# Varying a minibinder against N5-carboxyaminoimidazole ribonucleotide mutase

The target is N5-carboxyaminoimidazole ribonucleotide mutase.

Target sequence: MKCRGRVAIVIGSRSDLEYAERAEKVLREAGVETEVRVLSAHRDPEALDQYIEENDGEIDVYVAMAGLSAALPGYIASRTDKPVIGVPIPAGPLRGVDALLSIVQMPRGIPVAGVGIGAAENAALLALRILRVAGKCNG

Starting binder sequence: SSEERAERIKWLSEIIEYVEKILEEIDVVIKYIEKHGSSRPARIFLEYQKSRYEFYAAFKKYLEKELAAQ

Predicted structure:
């Protein structure tokens, strides 16, 4: 299956690059324009805001990966109407369970779709399904 | 035993440190949105972060009470 479109992968820390690269590979193999950015809601909030402001019109789906406090996916969802898929990263003493809960427990009005802890490829596959429903894929 | 108590002290201290880091991260996000976030979705997310802050702050108090009781 080949798709067109643009997916932004946003990670809160360079330590999460391995997960981002796994998702990026799936998307690029499907023909999707993919960008990986390291931007944190608590360390880089101005840069994150600017990134969204400048690119949101062209991005079809965000894939946001975060551990620990995991504010990133919800933060992005509060700034865009585009779909946001959250990937909880296994980190800290709770091994990503706290990140998972922080991602899926969004209040009404700022939805985030969560995948399993560390499930980077499934986030990419979900993004492809969204693109397919949007008429952006062949087959 | 004194070994079990030492282990509990270590674990409680490590979890408290972790929760303090979480509180610090949430607080930065709260303060940024309070200053720069005026949209309805940003305000909804702000209130959610404040709710999370209150939860973790209460959890920290619980852990500190447990640590002091060792």

Every structure and every effect on binding described here is predicted by computation rather than measured.

## 1. Tyr18 to His, Glu25 to Asn, Tyr32 to His

The starting binder is the first reference, meaning the best design so far. Its Tyr18 touches target Leu68 and Pro93 and hydrogen-bonds to Asp98, its Glu25 touches target His42 and hydrogen-bonds to Ser69, and its Tyr32 lies along target Pro45, Glu46 and Tyr75 and hydrogen-bonds to Asp49.

Changing both tyrosines to His and Glu25 to Asn leaves predicted binding about the same, so the reference stays. Both histidines keep the bonds to the aspartates, but the shorter Asn25 loses target Ser69, whose side chain now bonds to binder Arg52 and Tyr56. Gains and losses may be cancelling.

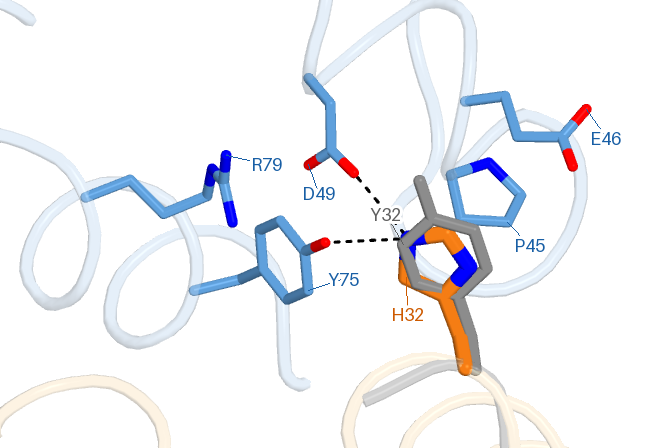
Tyr32 to His, with the old side chain in gray, the new one in orange, and target residues including Pro45, Asp49 and Tyr75 in blue. Throughout, dashed lines are the polar contacts of just the one model drawn; a bond that most other predictions lack is treated as absent in the text.

## 2. Tyr18 to His

Here the only edit is to binder Tyr18, the neighbor of target Leu68, Pro93 and Asp98. Histidine is predicted to improve binding, and this mutant becomes the reference.

His18 gives up Leu68 but retains Pro93 and the hydrogen bond to Asp98. Binder Ile15 now reaches Pro93, while binder Glu25 gains Leu68 and a bond to the backbone of target Ser69. The smaller ring may let the first helix settle closer without losing its polar partner.

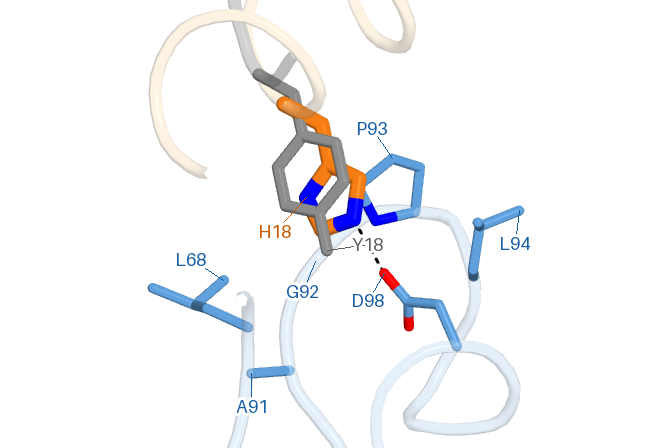
Tyr18 to His beside target Leu68, Pro93 and Asp98.

## 3. Ile15 to Thr, Tyr48 to His

Binder Ile15 rests on target Pro93. On the second helix, binder Tyr48 covers target Gln105, Met106 and Pro107 and hydrogen-bonds to the Gln105 backbone.

Together, Thr15 and His48 are predicted to improve binding, and both are carried forward. Thr15 still meets Pro93, and His48 keeps Pro107 and the backbone bond. Smaller side chains evidently suffice, but the contacts do not explain the gain or show which edit supplies it.

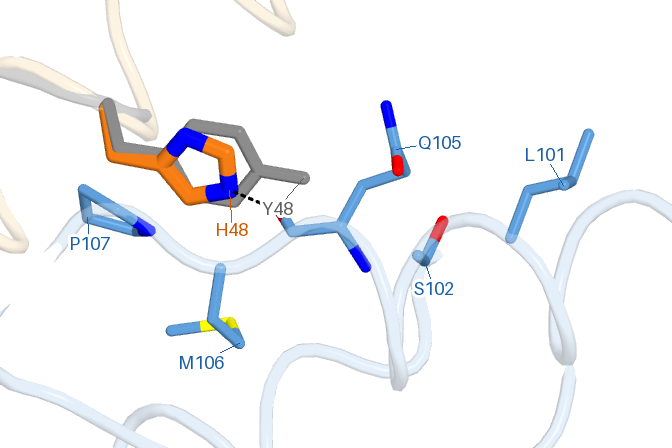
Tyr48 to His beside target Gln105, Met106 and Pro107.

## 4. His18 to Phe

In the reference, binder His18 touches target Pro93 and Leu94 and hydrogen-bonds to Asp98. Swapping it for Phe is predicted to impair binding greatly, so His18 stays.

Phe18 actually touches more of the target, adding Leu68, Ala91 and Gly92. However, it puts a ring with no hydrogen-bond donor against Asp98. Covering a carboxylate without giving it a partner is costly, and that probably outweighs the extra packing.

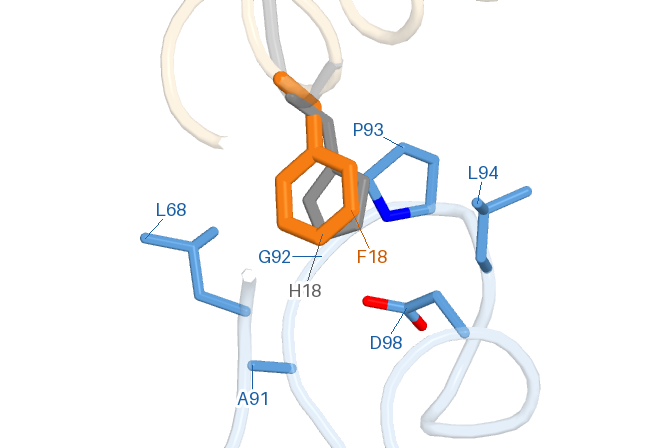
His18 to Phe among target Leu68, Ala91, Pro93, Leu94 and Asp98.

## 5. Val28 to Ala, Ile33 to Glu, Ala42 to Gln

Binder Val28 contacts target His42, binder Ile33 contacts target Tyr75, and binder Ala42 only grazes target Ser78 and Arg79. The triple mutant is predicted to improve binding and takes over as the reference.

Glu33 trades the Tyr75 contact for a salt bridge with Arg79, Gln42 lies against that same arginine, and Ala28 still reaches His42. Better pairing with the positive charge is a plausible reason, although none of these edits is tested alone.

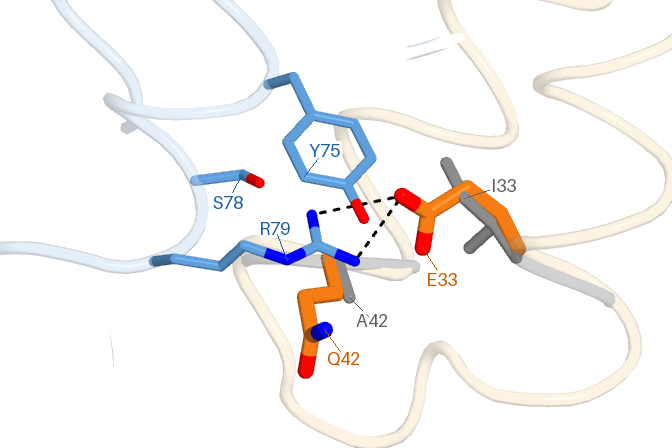
Ile33 to Glu and Ala42 to Gln near target Tyr75, Ser78 and Arg79.

## 6. Tyr32 to Ile, Glu33 to Trp

Binder Tyr32 lies on target Pro45 and Glu46 and hydrogen-bonds to Asp49, while binder Glu33 pairs with target Arg79. Putting Ile and Trp in their places is predicted to impair binding severely, and neither edit is kept.

Ile32 reaches only target His42 and Pro45, and Trp33 leans on target Tyr75 and Arg79. Binder His18 and Ala28 also lose contacts. The likely cost is exchanging a hydrogen bond and a salt bridge for packing alone, with each edit's share unknown.

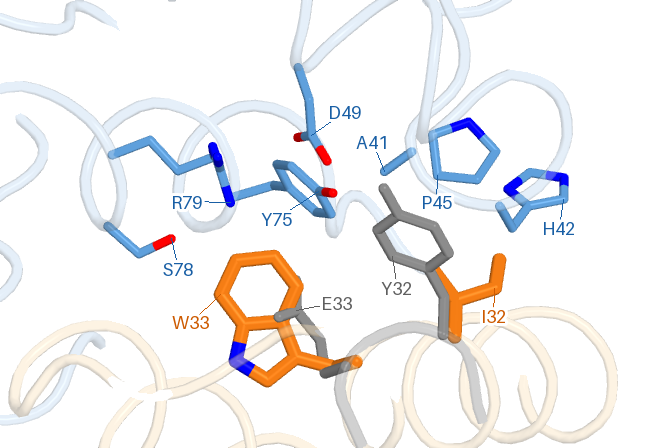
Tyr32 to Ile and Glu33 to Trp near target Pro45, Asp49, Tyr75 and Arg79.

## 7. Glu25 to Gln

Binder Glu25 sits against target His42 and Leu68 and hydrogen-bonds to both the backbone and side chain of Ser69. With Gln here, predicted binding is essentially unchanged, and the reference keeps Glu.

Gln25 reproduces all those contacts. Since it has the same length but is neutral, reach and hydrogen bonding seem to matter more here than charge.

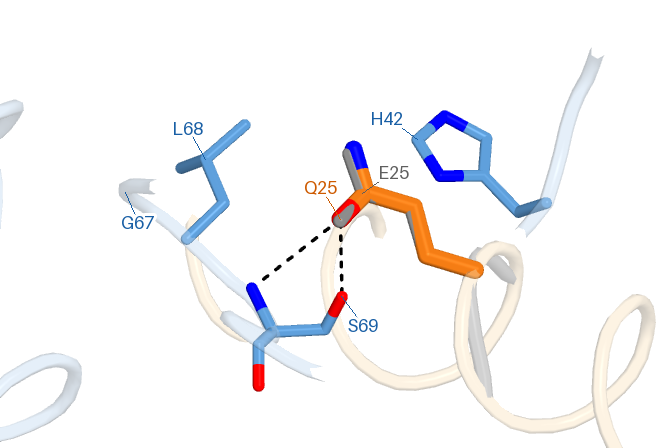
Glu25 to Gln beside target His42, Leu68 and Ser69.

## 8. Thr15 to Ile, His18 to Asp

Binder Thr15 touches target Pro93, and binder His18 now contacts target Leu68, Pro93 and Leu94 while bonding to Asp98. This pair of edits is predicted to impair binding and is set aside.

Ile15 maintains the Pro93 contact. Asp18 packs only against Pro93, loses the hydrogen bond and brings its negative charge close to Asp98. Repulsion between the carboxylates is a likely cause, though the return to Ile15 may contribute.

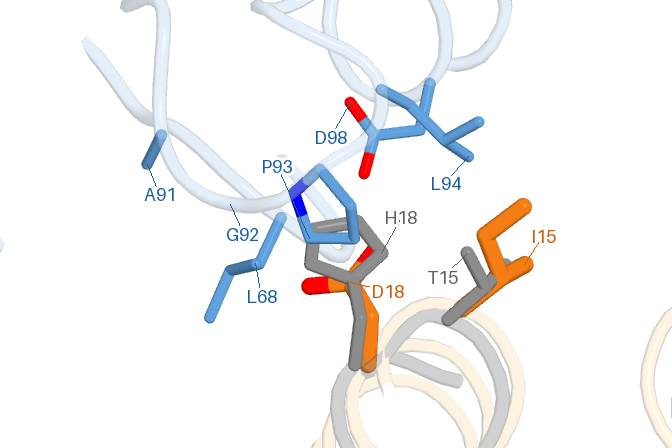
His18 to Asp and Thr15 to Ile near target Pro93, Leu94 and Asp98.

## 9. Glu14 to Ser, Phe45 to Arg

Binder Glu14 just brushes target Pro93, whereas binder Phe45 nestles against target Gly74, Tyr75, Ser78 and Ile110. The mutant is predicted to impair binding by a large margin, leaving the reference in place.

Ser14 remains peripheral. Arg45 loses Tyr75, and binder His48 loses a contact with target Met106. Suspicion falls mainly on position 45, where a flexible, charged chain probably suits a largely nonpolar surface less well than a flat ring does.

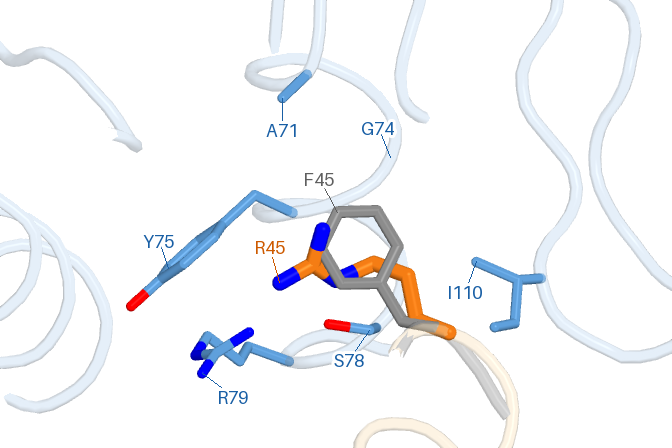
Phe45 to Arg against target Gly74, Tyr75, Ser78 and Ile110.

## 10. Ile22 to Leu, Arg52 to Tyr

Binder Ile22 rests against target Leu68 and Ser69. Binder Arg52 hydrogen-bonds to the Ser69 backbone and to target Ser102. Combined, Leu22 and Tyr52 are predicted to impair binding, so both are dropped.

Leu22 keeps the same neighbors. Tyr52 bonds instead to the backbone of target Leu101 and Ser102, and binder His18 loses Leu68. The rigid ring may shift the fit, but so might leucine's different branching.

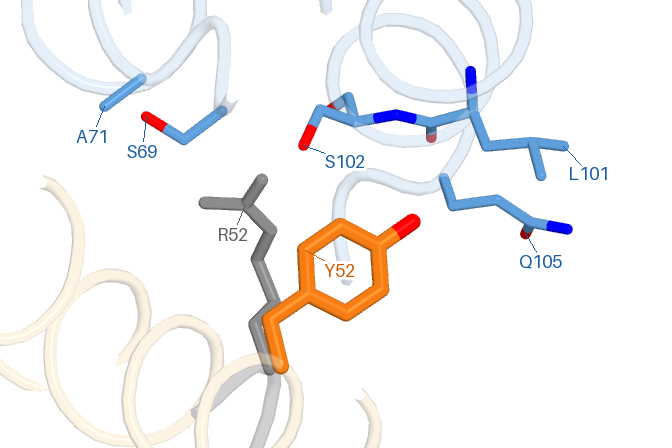
Arg52 to Tyr near target Ser69, Leu101 and Ser102.

## 11. Arg52 to Glu

This edit reverses the charge of binder Arg52, which bridges target Ser69 and Ser102. Predicted binding hardly moves, and Arg52 is retained.

Glu52 keeps a hydrogen bond to Ser102 but loses Ser69, which binder Ile26 now touches. A serine hydroxyl can both donate and accept hydrogen bonds, which may explain why either charge is tolerated.

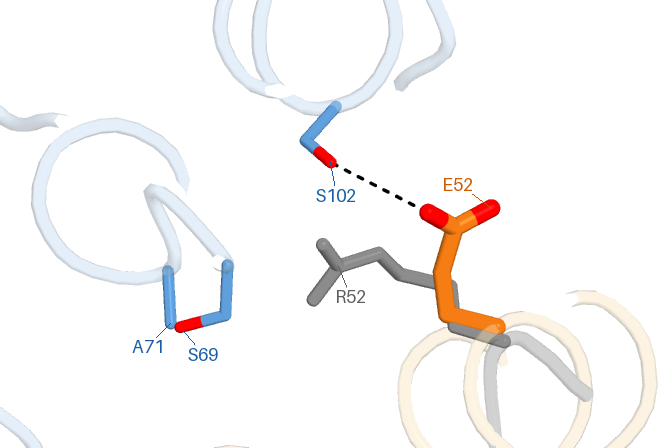
Arg52 to Glu near target Ser69, Ala71 and Ser102.

## 12. His18 to Asn, Phe45 to His

Binder His18 bonds to target Asp98 amid Leu68, Pro93 and Leu94, and binder Phe45 covers target Gly74, Tyr75, Ser78 and Ile110. The two edits are predicted to impair binding sharply and go no further.

Asn18 touches only Pro93, apparently too short to bond to Asp98. His45 keeps all of phenylalanine's neighbors and adds a bond to the Tyr75 backbone, yet burying a more polar ring may carry its own cost. Either edit, or both, could be responsible.

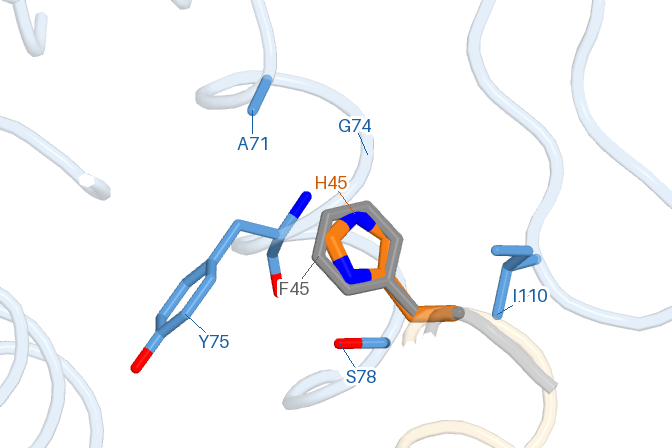
Phe45 to His against target Gly74, Tyr75, Ser78 and Ile110.

## 13. His18 to Phe

This edit is now made in a reference carrying Ala28, Glu33 and Gln42, where binder His18 contacts target Leu68, Pro93, Leu94 and Asp98. It is predicted to impair binding, plainly though less heavily than in mutant 4, and is not adopted.

Phe18 again adds contacts with target Ala91 and Gly92 while forfeiting the bond to Asp98. The same trade in two backgrounds strengthens the inference that this aspartate needs a donor.

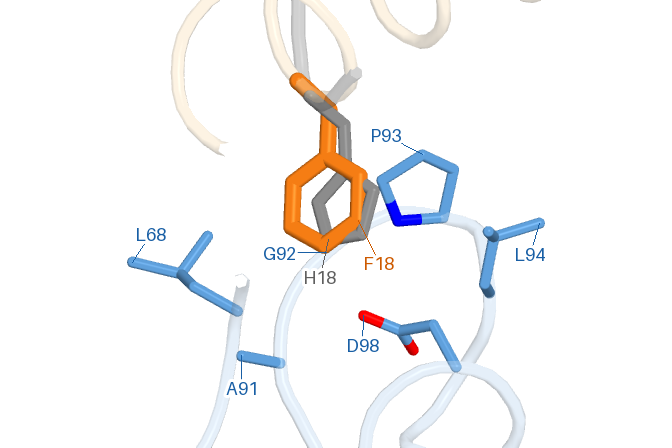
His18 to Phe beside target Ala91, Gly92, Pro93 and Asp98.

## 14. Glu14 to Asp, Tyr32 to His

Binder Glu14 scarcely reaches target Pro93, while binder Tyr32 contacts target Pro45 and Glu46 and bonds to Asp49. The mutant is predicted to bind about as well as the reference, which stands.

Asp14 stays at the fringe. His32 preserves the Pro45 and Glu46 contacts and the Asp49 bond, and adds a bond to target Tyr75. Either hydrogen-bonding ring seems able to do this job, which Ile32 in mutant 6 cannot reproduce.

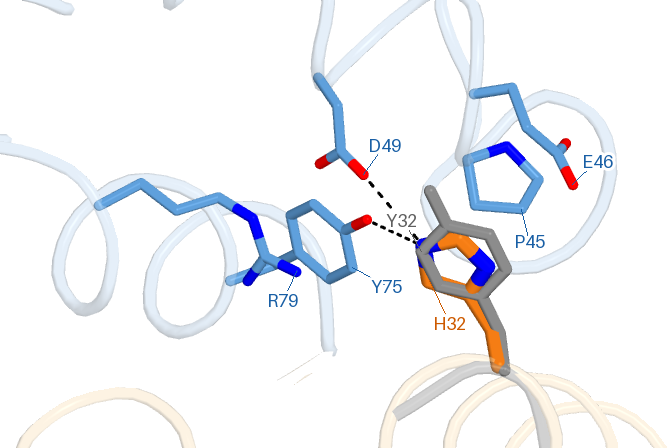
Tyr32 to His near target Pro45, Glu46, Asp49 and Tyr75.

## 15. Glu33 to Phe, Phe45 to Leu

Binder Glu33 forms the salt bridge with target Arg79, and binder Phe45 lies over target Gly74, Tyr75, Ser78 and Ile110. Replacing them with Phe and Leu is predicted to impair binding strongly, so the reference holds.

Phe33 touches Tyr75 but cannot form the salt bridge. Leu45 loses Tyr75, although binder Tyr32 picks it up. Hydrophobicity alone may be insufficient at position 45, but the lost charge pair confounds that reading.

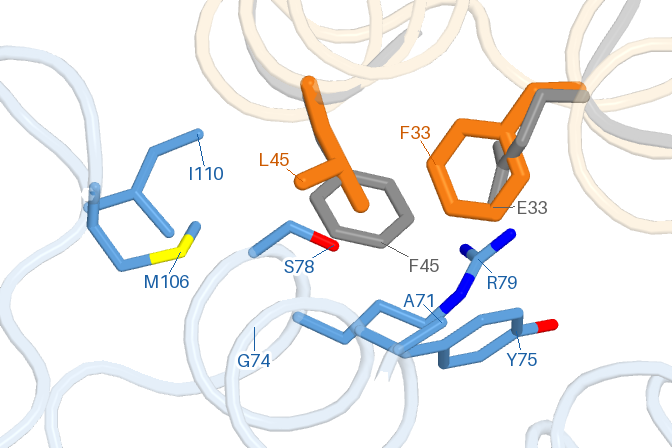
Phe45 to Leu and Glu33 to Phe near target Tyr75, Ser78, Arg79 and Ile110.

## 16. Glu25 to His, Phe45 to Ser

Binder Glu25 hydrogen-bonds to target Ser69 beside His42 and Leu68, and binder Phe45 spans the surface between target Tyr75 and Ile110. His25 and Ser45 together are predicted to impair binding greatly and are discarded.

The mutant cannot be placed reliably on the target, so its contacts are unknown. Disturbing a polar anchor on one helix while removing a large ring from the other may leave too little to hold it in position.

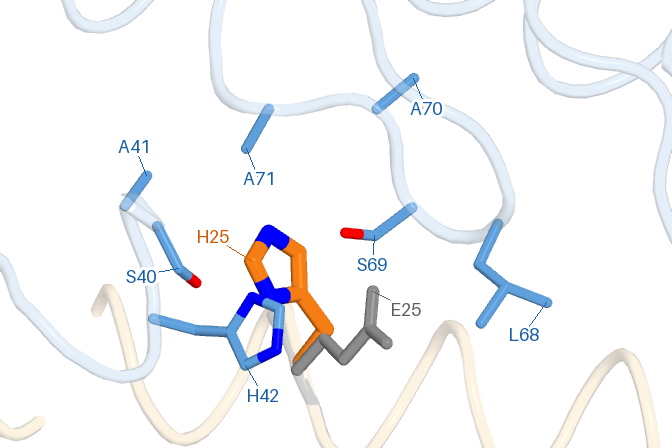
Glu25 to His, overlaid on the reference's pose, near target His42, Leu68 and Ser69.

## What this target wants from a binder

The best design overall is mutant 5, which is predicted to bind far better than the start. It carries Ile15 to Thr, Tyr18 to His, Val28 to Ala, Ile33 to Glu, Ala42 to Gln and Tyr48 to His.

Final binder sequence: SSEERAERIKWLSETIEHVEKILEEIDAVIKYEEKHGSSRPQRIFLEHQKSRYEFYAAFKKYLEKELAAQ

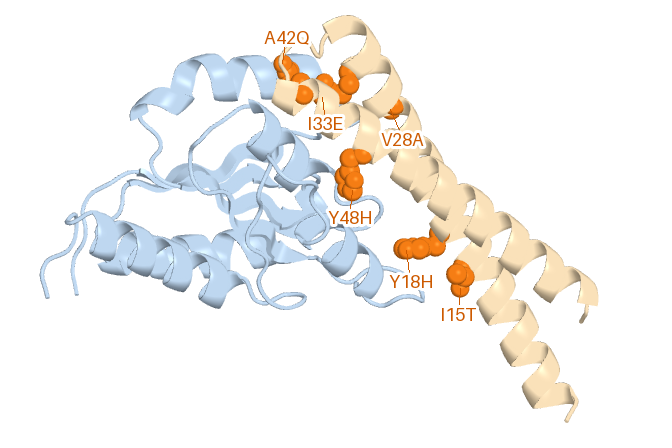
The final complex, with the target pale blue, the binder pale orange and side chains that differ from the start as orange spheres.

On the binder's first helix, the predictions favor a compact ring at position 18 that can hydrogen-bond to target Asp98. Histidine here is the only improvement isolated by a single edit. They favor Glu or Gln at 25 to reach target Ser69, Tyr or His at 32 for target Asp49, and probably Glu at 33 opposite target Arg79. Binder Ile22 and Val29 supply nonpolar packing between these anchors.

On the second helix, they favor Phe at 45 against target Tyr75 and Ile110. Every replacement comes with a large predicted loss, though always alongside another edit. His suits position 48, bonding to the backbone of target Gln105, and position 52 accepts a long polar chain of either charge that reaches target Ser102.

The predictions argue against Phe at 18, probably against Asp or Asn there, against giving up Phe45, and against trading the polar pair at 32 and 33 for hydrophobic bulk.